Editing a minibinder against a GIY-YIG domain protein

The target is a GIY-YIG domain-containing protein from Thermoprotei, and the sequence shown may be just one domain of it. The binding site takes in a β-strand, an adjoining helical surface and loops near the ends of the chain.

Target sequence: MKTEHNIPGRSGVYLLVIAVCRDIVVETRSRKFRINRGFYIYVGSARGPGGLRARINRHLRREKKLFWHIDYLLSNPNTEIVLIYYRIVEEKDDLESRIATILNNYLPGIKGFGCSDKTRDYSHLYWCGYSITSCINELIGILKDQI

Starting binder, 94 residues: DDEEDEEAIFARIAAALDESTVVEELDPATGDRVLEFSVPLRKKGRTHRFRIRIRFDRDGRFKRLTVSSPEDDDDAILLALYFYLYIRPAVRRQ

In silico complex, binder last:
Amino acid sequence: MKTEHNIPGRSGVYLLVIAVCRDIVVETRSRKFRINRGFYIYVGSARGPGGLRARINRHLRREKKLFWHIDYLLSNPNTEIVLIYYRIVEEKDDLESRIATILNNYLPGIKGFGCSDKTRDYSHLYWCGYSITSCINELIGILKDQI
Amino acid sequence: DDEEDEEAIFARIAAALDESTVVEELDPATGDRVLEFSVPLRKKGRTHRFRIRIRFDRDGRFKRLTVSSPEDDDDAILLALYFYLYIRPAVRRQ
């Protein structure tokens, strides 16, 4: 079981870059998502006990109770987390949704993925290319435009 | 106004690499090798150190990059992404 021990147990917002090595179908209890091969950016937040550490390490575990859409995606053995970015944000804010909105302006999103409790967001999962290098270059471009 | 060209960014990264420290870990559960870089960032009169962790599997293949942002600095992710691009040919082998 994989973990990242240095991630703090504090509240915050995070991005994951997820490699999907072949086309898959993610079937949750209520939705069915077609996820083509490629690299994806997922945005999430972690508050409460264990904070970023507990949440991100849950995402790194393959075996877990399936609750969120992201759980169903990451339980698939054809997926792998290849980049983790996190930022400590102690005060509640809307940074998660702001990041999702920014990504939606630049990248194709998987409609309705990961945002059932934030119905104004289009998606929290965005396609960013066929290679990690392409995805990183897309992120750089987006960040330079926003800073 | 605050935009930098790519050459200036890479020059800043090269300088930061000269001042960085590297810690190597072996993950006993997986055999993964982890390099942790503590990289100084000087911007707007302040210096802080952000951390980049690069994980390789037991065969030396790149597996994962983890980047932490200091609470008040949004530039850490940008520099970390450039850092990956700058060093990836040197570190992805073995």

All structures and outcomes here come from computer prediction, and none has been checked by experiment. Each candidate carries one binder edit and is compared with the parent sequence, meaning the best design so far.

1. What does I77→V do in the binder's second helix?

Result: The candidate scores level with the parent sequence, which stays in place. Valine is one carbon smaller than isoleucine but still reaches target Y85 and L143, so that carbon seems to contribute little.

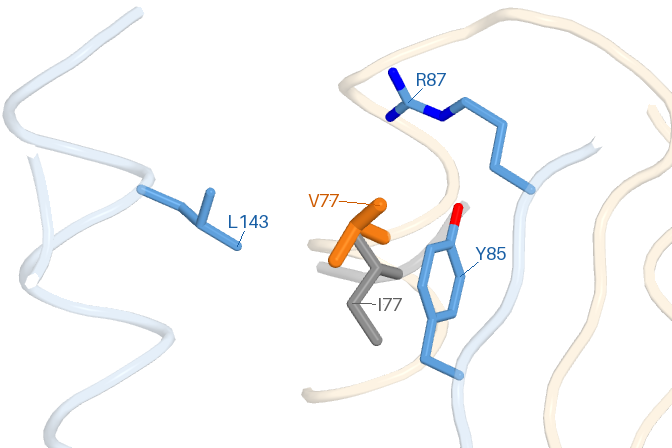
I77→V beside target Y85, R87 and L143, with the old side chain gray, the new one orange and target residues blue. In every panel, a dashed line is a polar contact in that particular model; the discussion ignores those that don't recur across predictions.

2. How does L65→F fare in the binder's fourth strand?

Result: No real change in binding is predicted, and L65 stays. Both residues form backbone hydrogen bonds with target V82 and I84 and lie against target L83. This strand pairing uses main-chain atoms, which may explain why either hydrophobic side chain serves.

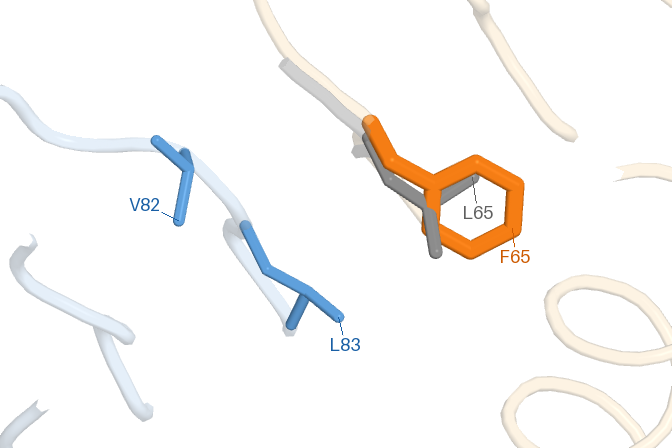
L65→F with target V82 and L83.

3. What follows from R53→T in the third strand?

Result: The edit is expected neither to help nor to hurt, and it is set aside. R53 forms a salt bridge with target E4 and touches target N6, while the short threonine holds no lasting contact. Binder R55 and R64 also pair with E4, perhaps making one arginine dispensable.

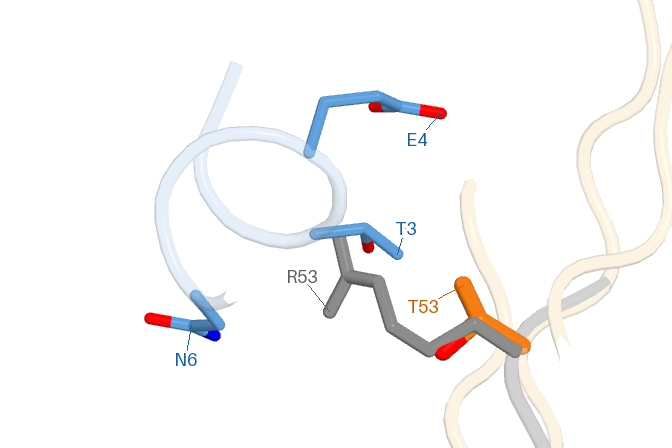
R53→T near target T3, E4 and N6.

4. What is the effect of L85→F in the second helix?

Result: It scores about the same as the parent sequence and is not kept. Leucine rests on target I136 and I140, and the larger ring also reaches target T133 and N137. Touching more of this helix brings no evident gain.

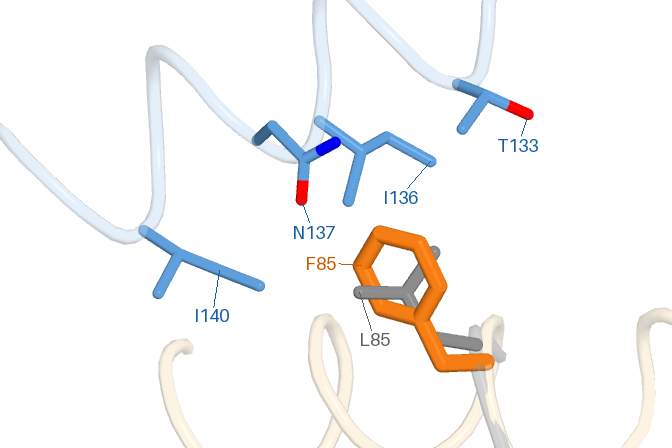
L85→F facing target T133, I136, N137 and I140.

5. And L85→Q at the same position?

Result: Predicted binding is again little changed, so L85 remains. Glutamine keeps target I136, gives up I140 and hydrogen-bonds to N137, while binder R88 gains a hydrogen bond to target T133. Accepting aliphatic, aromatic and polar residues suggests a position at the rim of the hydrophobic patch.

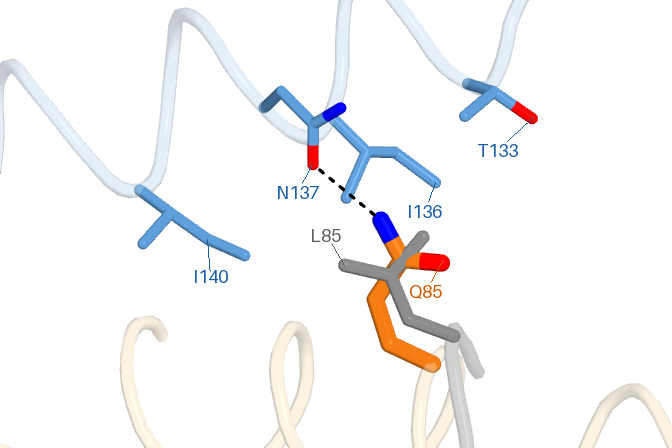
L85→Q with target T133, I136, N137 and I140.

6. One residue earlier, what does Y84→W do?

Result: The candidate scores on a par with the parent sequence, and tyrosine stays. Tryptophan preserves the contacts with target I132 and I136 and adds T133. There appears to be room for a larger aromatic group, but no reward for it.

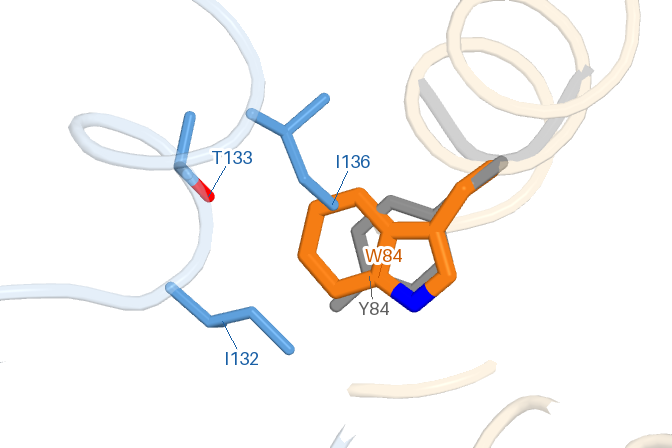
Y84→W against target I132, T133 and I136.

7. What happens when E71→R reverses a charge in the loop after the fourth strand?

Result: The edit is predicted to leave binding much as it is, and is dropped. E71 forms a salt bridge with target R10 and touches I88, but also sits near the like-charged target E90. Arginine only grazes target R87. Losing an attraction and a repulsion together may even out.

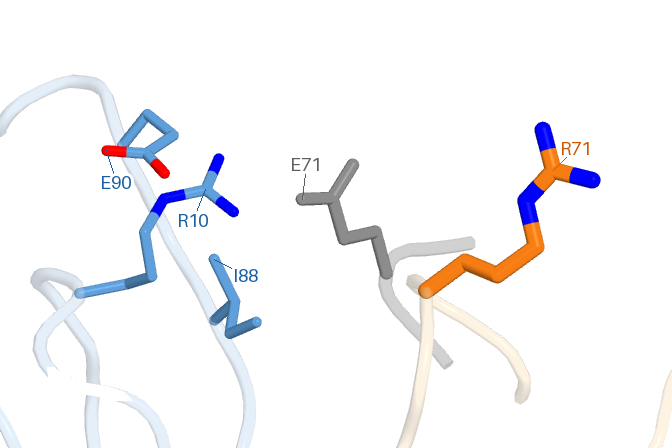
E71→R near target R10, I88 and E90.

8. How does R55→H fare in the third strand?

Result: Little difference is expected, so R55 stays. Arginine forms a salt bridge with target E4 and a hydrogen bond to the backbone of target T3. Histidine replaces these with a hydrogen bond to E4, which binder T66 now touches too. A neutral polar partner seems adequate here.

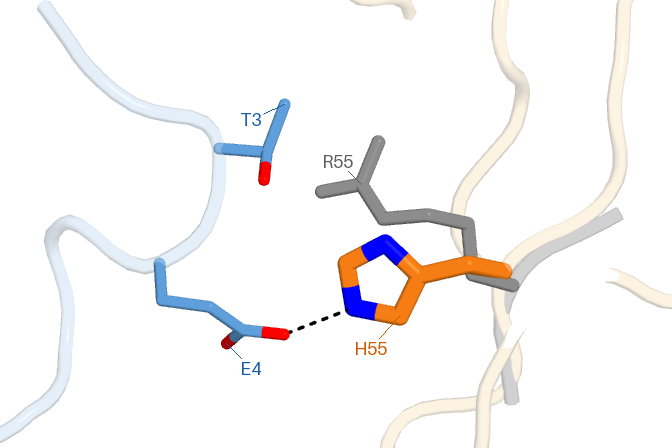
R55→H beside target T3 and E4.

9. What does T66→I do in the fourth strand?

Result: The edit is predicted to improve binding, and this candidate becomes the parent sequence. Threonine touches only target I84, whereas isoleucine also reaches target E4 and Y86. Both are β-branched and suit a strand, but the longer, wholly nonpolar side chain probably covers the neighboring isoleucine and tyrosine ring better.

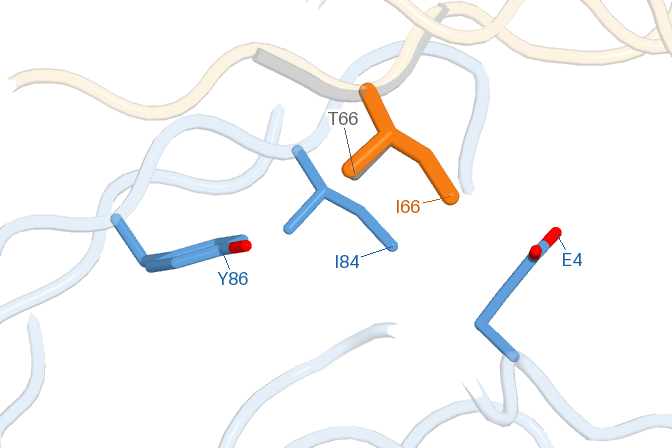
T66→I with target E4, I84 and Y86.

10. With I66 in place, what is the effect of I77→L?

Result: The candidate scores above the parent sequence and replaces it, carrying I66 and L77 forward. Leucine keeps target Y85 and trades L143 for L139 and I140, while binder L65 loses touch with target L83. Isoleucine and valine both branch next to the backbone. Leucine branches farther out, which may fit this hydrophobic surface better and generally suits a helix.

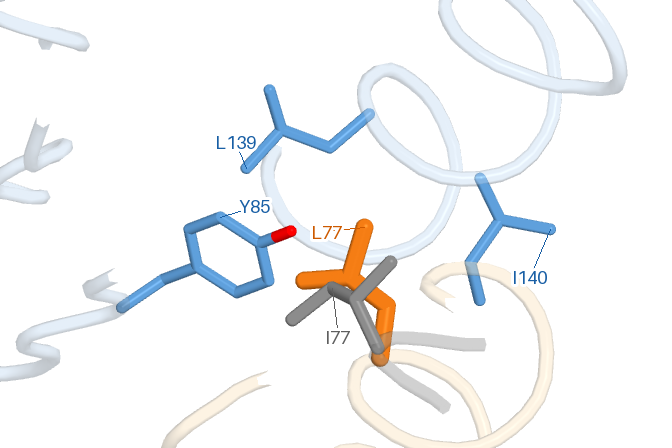
I77→L with target Y85, L139 and I140, the old binder laid onto the new pose.

11. Next along the helix, what comes of L78→Y?

Result: This edit is expected to hurt, and L78 is retained. Leucine sits against target I140, but tyrosine lies against L143 and K144 instead. Binder S69 loses its backbone pairing with target Y86, and binder L77 moves from target L139 to L143. Despite a new salt bridge from binder D74 to target R87, the bulky ring may seat the binder less well.

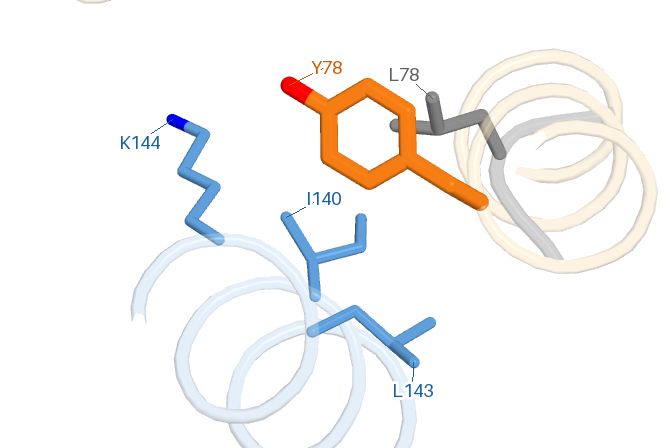
L78→Y with target I140, L143 and K144, the old binder superposed on the new pose.

12. What does R64→Y do in the fourth strand?

Result: It scores about level with the parent sequence and is not adopted. Arginine forms a salt bridge with target E4 and stretches across L60, I81, V82 and I84. Tyrosine hydrogen-bonds to E4 and still touches L60 and V82. Each offers a nonpolar body and a polar tip, which may matter more than charge.

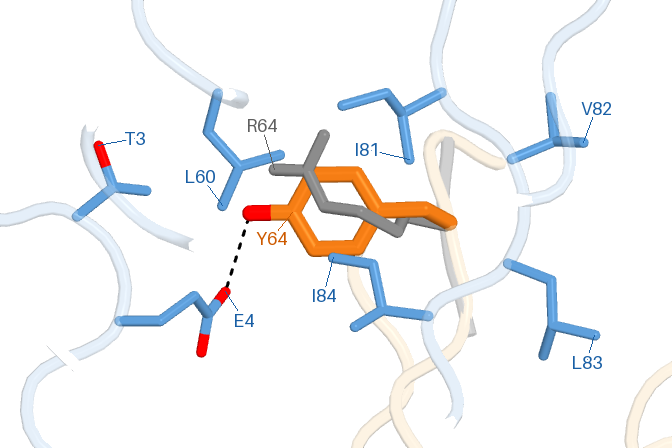
R64→Y among target T3, E4, L60 and I81 to I84.

13. How does D73→L fare early in the second helix?

Result: Binding is predicted to stay much the same, and D73 remains. Aspartate only brushes target R87, while leucine meets target Y85, L143 and I147. However, binder L77 loses target Y85, and binder S69 loses its backbone pairing with target Y86, although other hydrogen bonds form nearby. The gains and losses may offset each other.

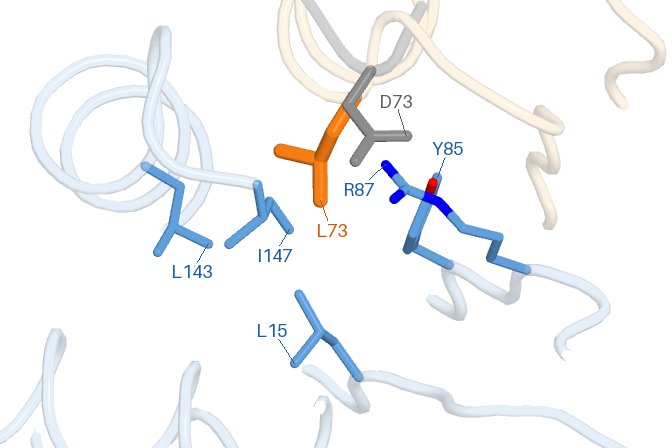
D73→L with target L15, Y85, R87, L143 and I147.

14. What is the effect of Y84→F in the same helix?

Result: The edit is predicted to impair binding greatly and is rejected. Tyrosine now lies against target I132 and T133, whereas phenylalanine touches only I136. Binder I66 also loses target Y86, and hydrogen bonds from binder E36 to target N6 and binder S69 to target Y85 disappear. Tyrosine and the earlier tolerated tryptophan both have a polar group and reach I132, so either feature may matter. No target hydrogen bond from the tyrosine hydroxyl appears, leaving the size of the loss partly unexplained.

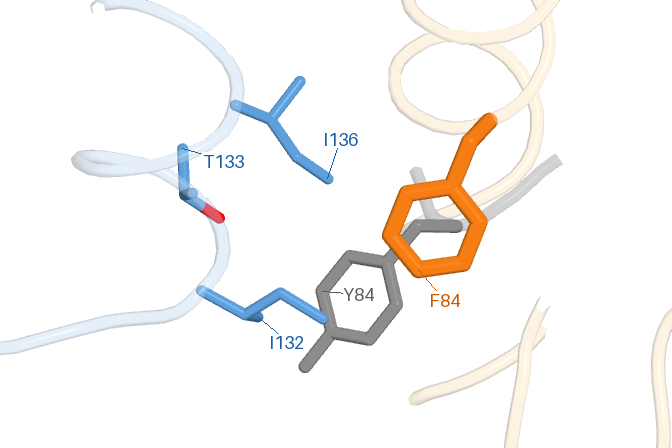
Y84→F facing target I132, T133 and I136.

15. Back in the loop, what does E71→D do?

Result: The candidate scores below the parent sequence, so E71 stays. Glutamate has no stable target contact in this parent, and the shorter aspartate merely skims target R87. Farther away, binder L77 trades target L139 and I140 for L143. Local contacts do not explain the drop, especially since arginine was tolerated here in the starting design.

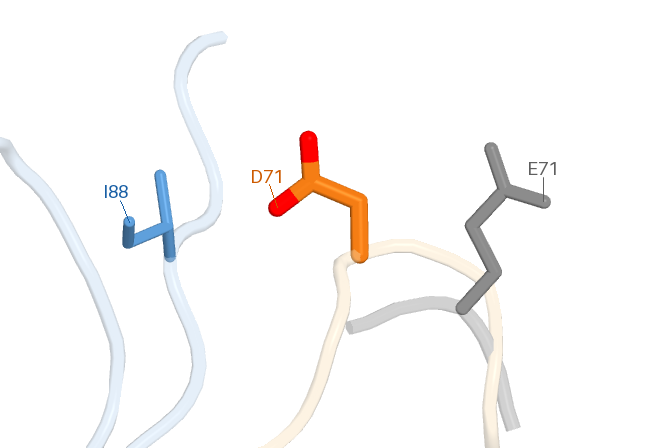
E71→D near target I88, with the old binder overlaid on the new pose.

16. What follows from F62→I in the loop before the fourth strand?

Result: The edit is expected to hurt binding, and F62 is kept. Phenylalanine rests on target I132, while isoleucine makes no consistent target contact. New contacts from binder L81 and Y84 do not make up the difference. Hydrophobicity alone seems insufficient without the ring's reach.

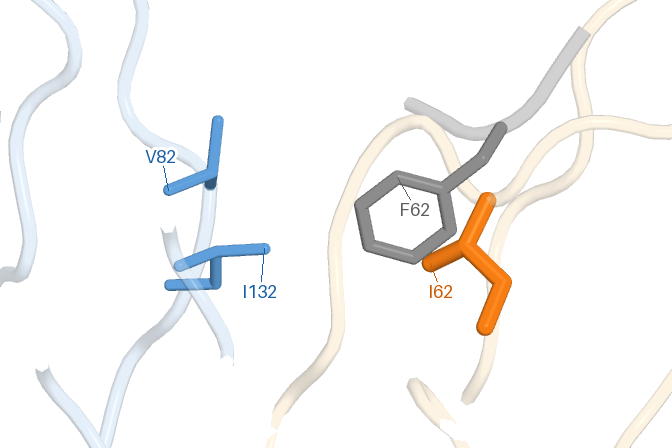
F62→I with target V82 and I132.

17. What happens when I66→T restores the starting residue, with L77 still present?

Result: The candidate scores far below the parent sequence, so I66 stays. Threonine keeps target I84 but loses E4 and Y86, and the binder settles in a different position. Binder L77 slips from target L139 and I140 to L143. This supports the value of I66 and suggests that the benefit of L77 depends on it.

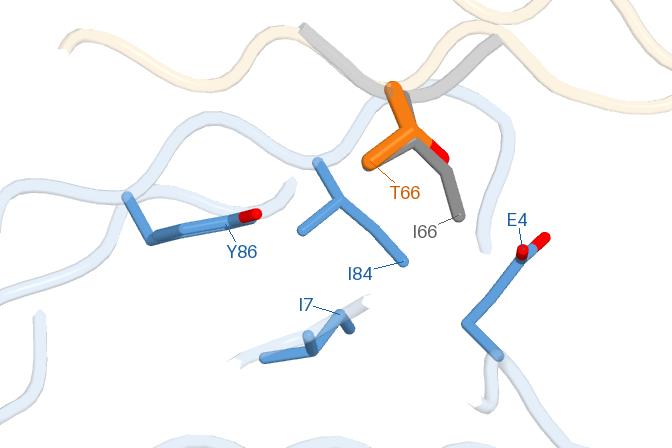
I66→T with target E4, I7, I84 and Y86.

18. How does V67→I fare in the fourth strand?

Result: No meaningful change in binding is predicted, and V67 stays. Both β-branched residues form backbone hydrogen bonds with target I84 and Y86 and touch Y85. Binder L65 regains target L83, without apparent benefit.

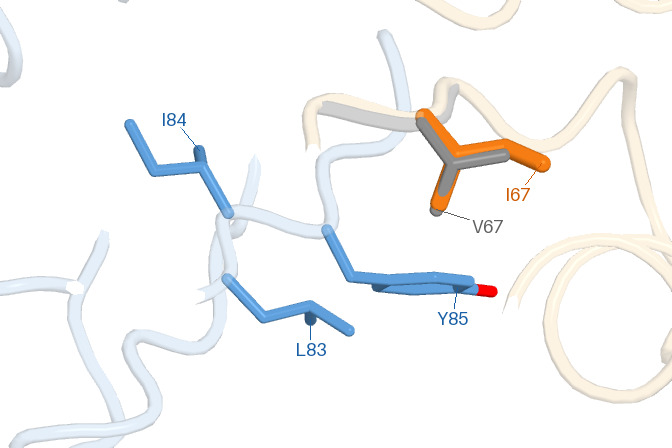
V67→I beside target L83, I84 and Y85.

The best design overall is candidate 10, carrying T66→I and I77→L. It scores far above the starting binder, and its interface is predicted with confidence.

Final sequence: DDEEDEEAIFARIAAALDESTVVEELDPATGDRVLEFSVPLRKKGRTHRFRIRIRFDRDGRFKRLIVSSPEDDDDALLLALYFYLYIRPAVRRQ

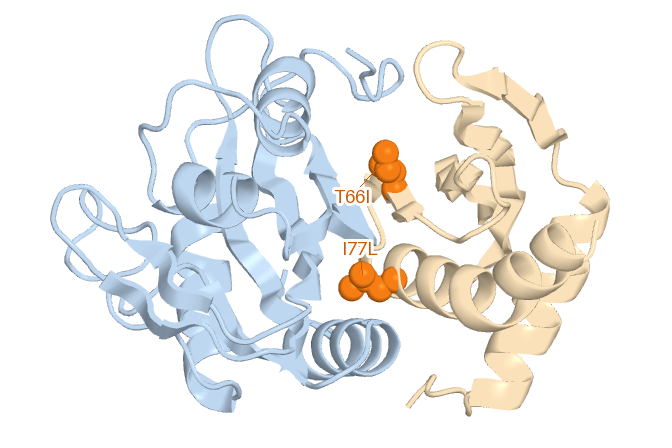
The final complex, with the target pale blue, the binder pale orange and the side chains that differ from the start as orange spheres.

The predictions favor a binder that pairs a strand with the target's strand and lays a helix over its hydrophobic helical surface. Binder L65, V67 and S69 supply backbone hydrogen bonds to target V82, I84 and Y86. Position 66 favors a nonpolar isoleucine spanning target I84 and Y86. In the helix, leucines at 77 and 78 cover target Y85, L139 and I140, supported by binder L81 on target I136 and I140. Target I132 favors aromatic partners: phenylalanine at binder 62 and tyrosine at 84, where tryptophan is tolerated in the starting design.

The models are more permissive at binder 85 and around target E4, where no single arginine tested appears essential. They disfavor threonine at 66, phenylalanine at 84, isoleucine at 62, tyrosine at 78 and, for unclear reasons, aspartate at 71. Extra contacts alone, as at 73 and 85, bring no predicted gain.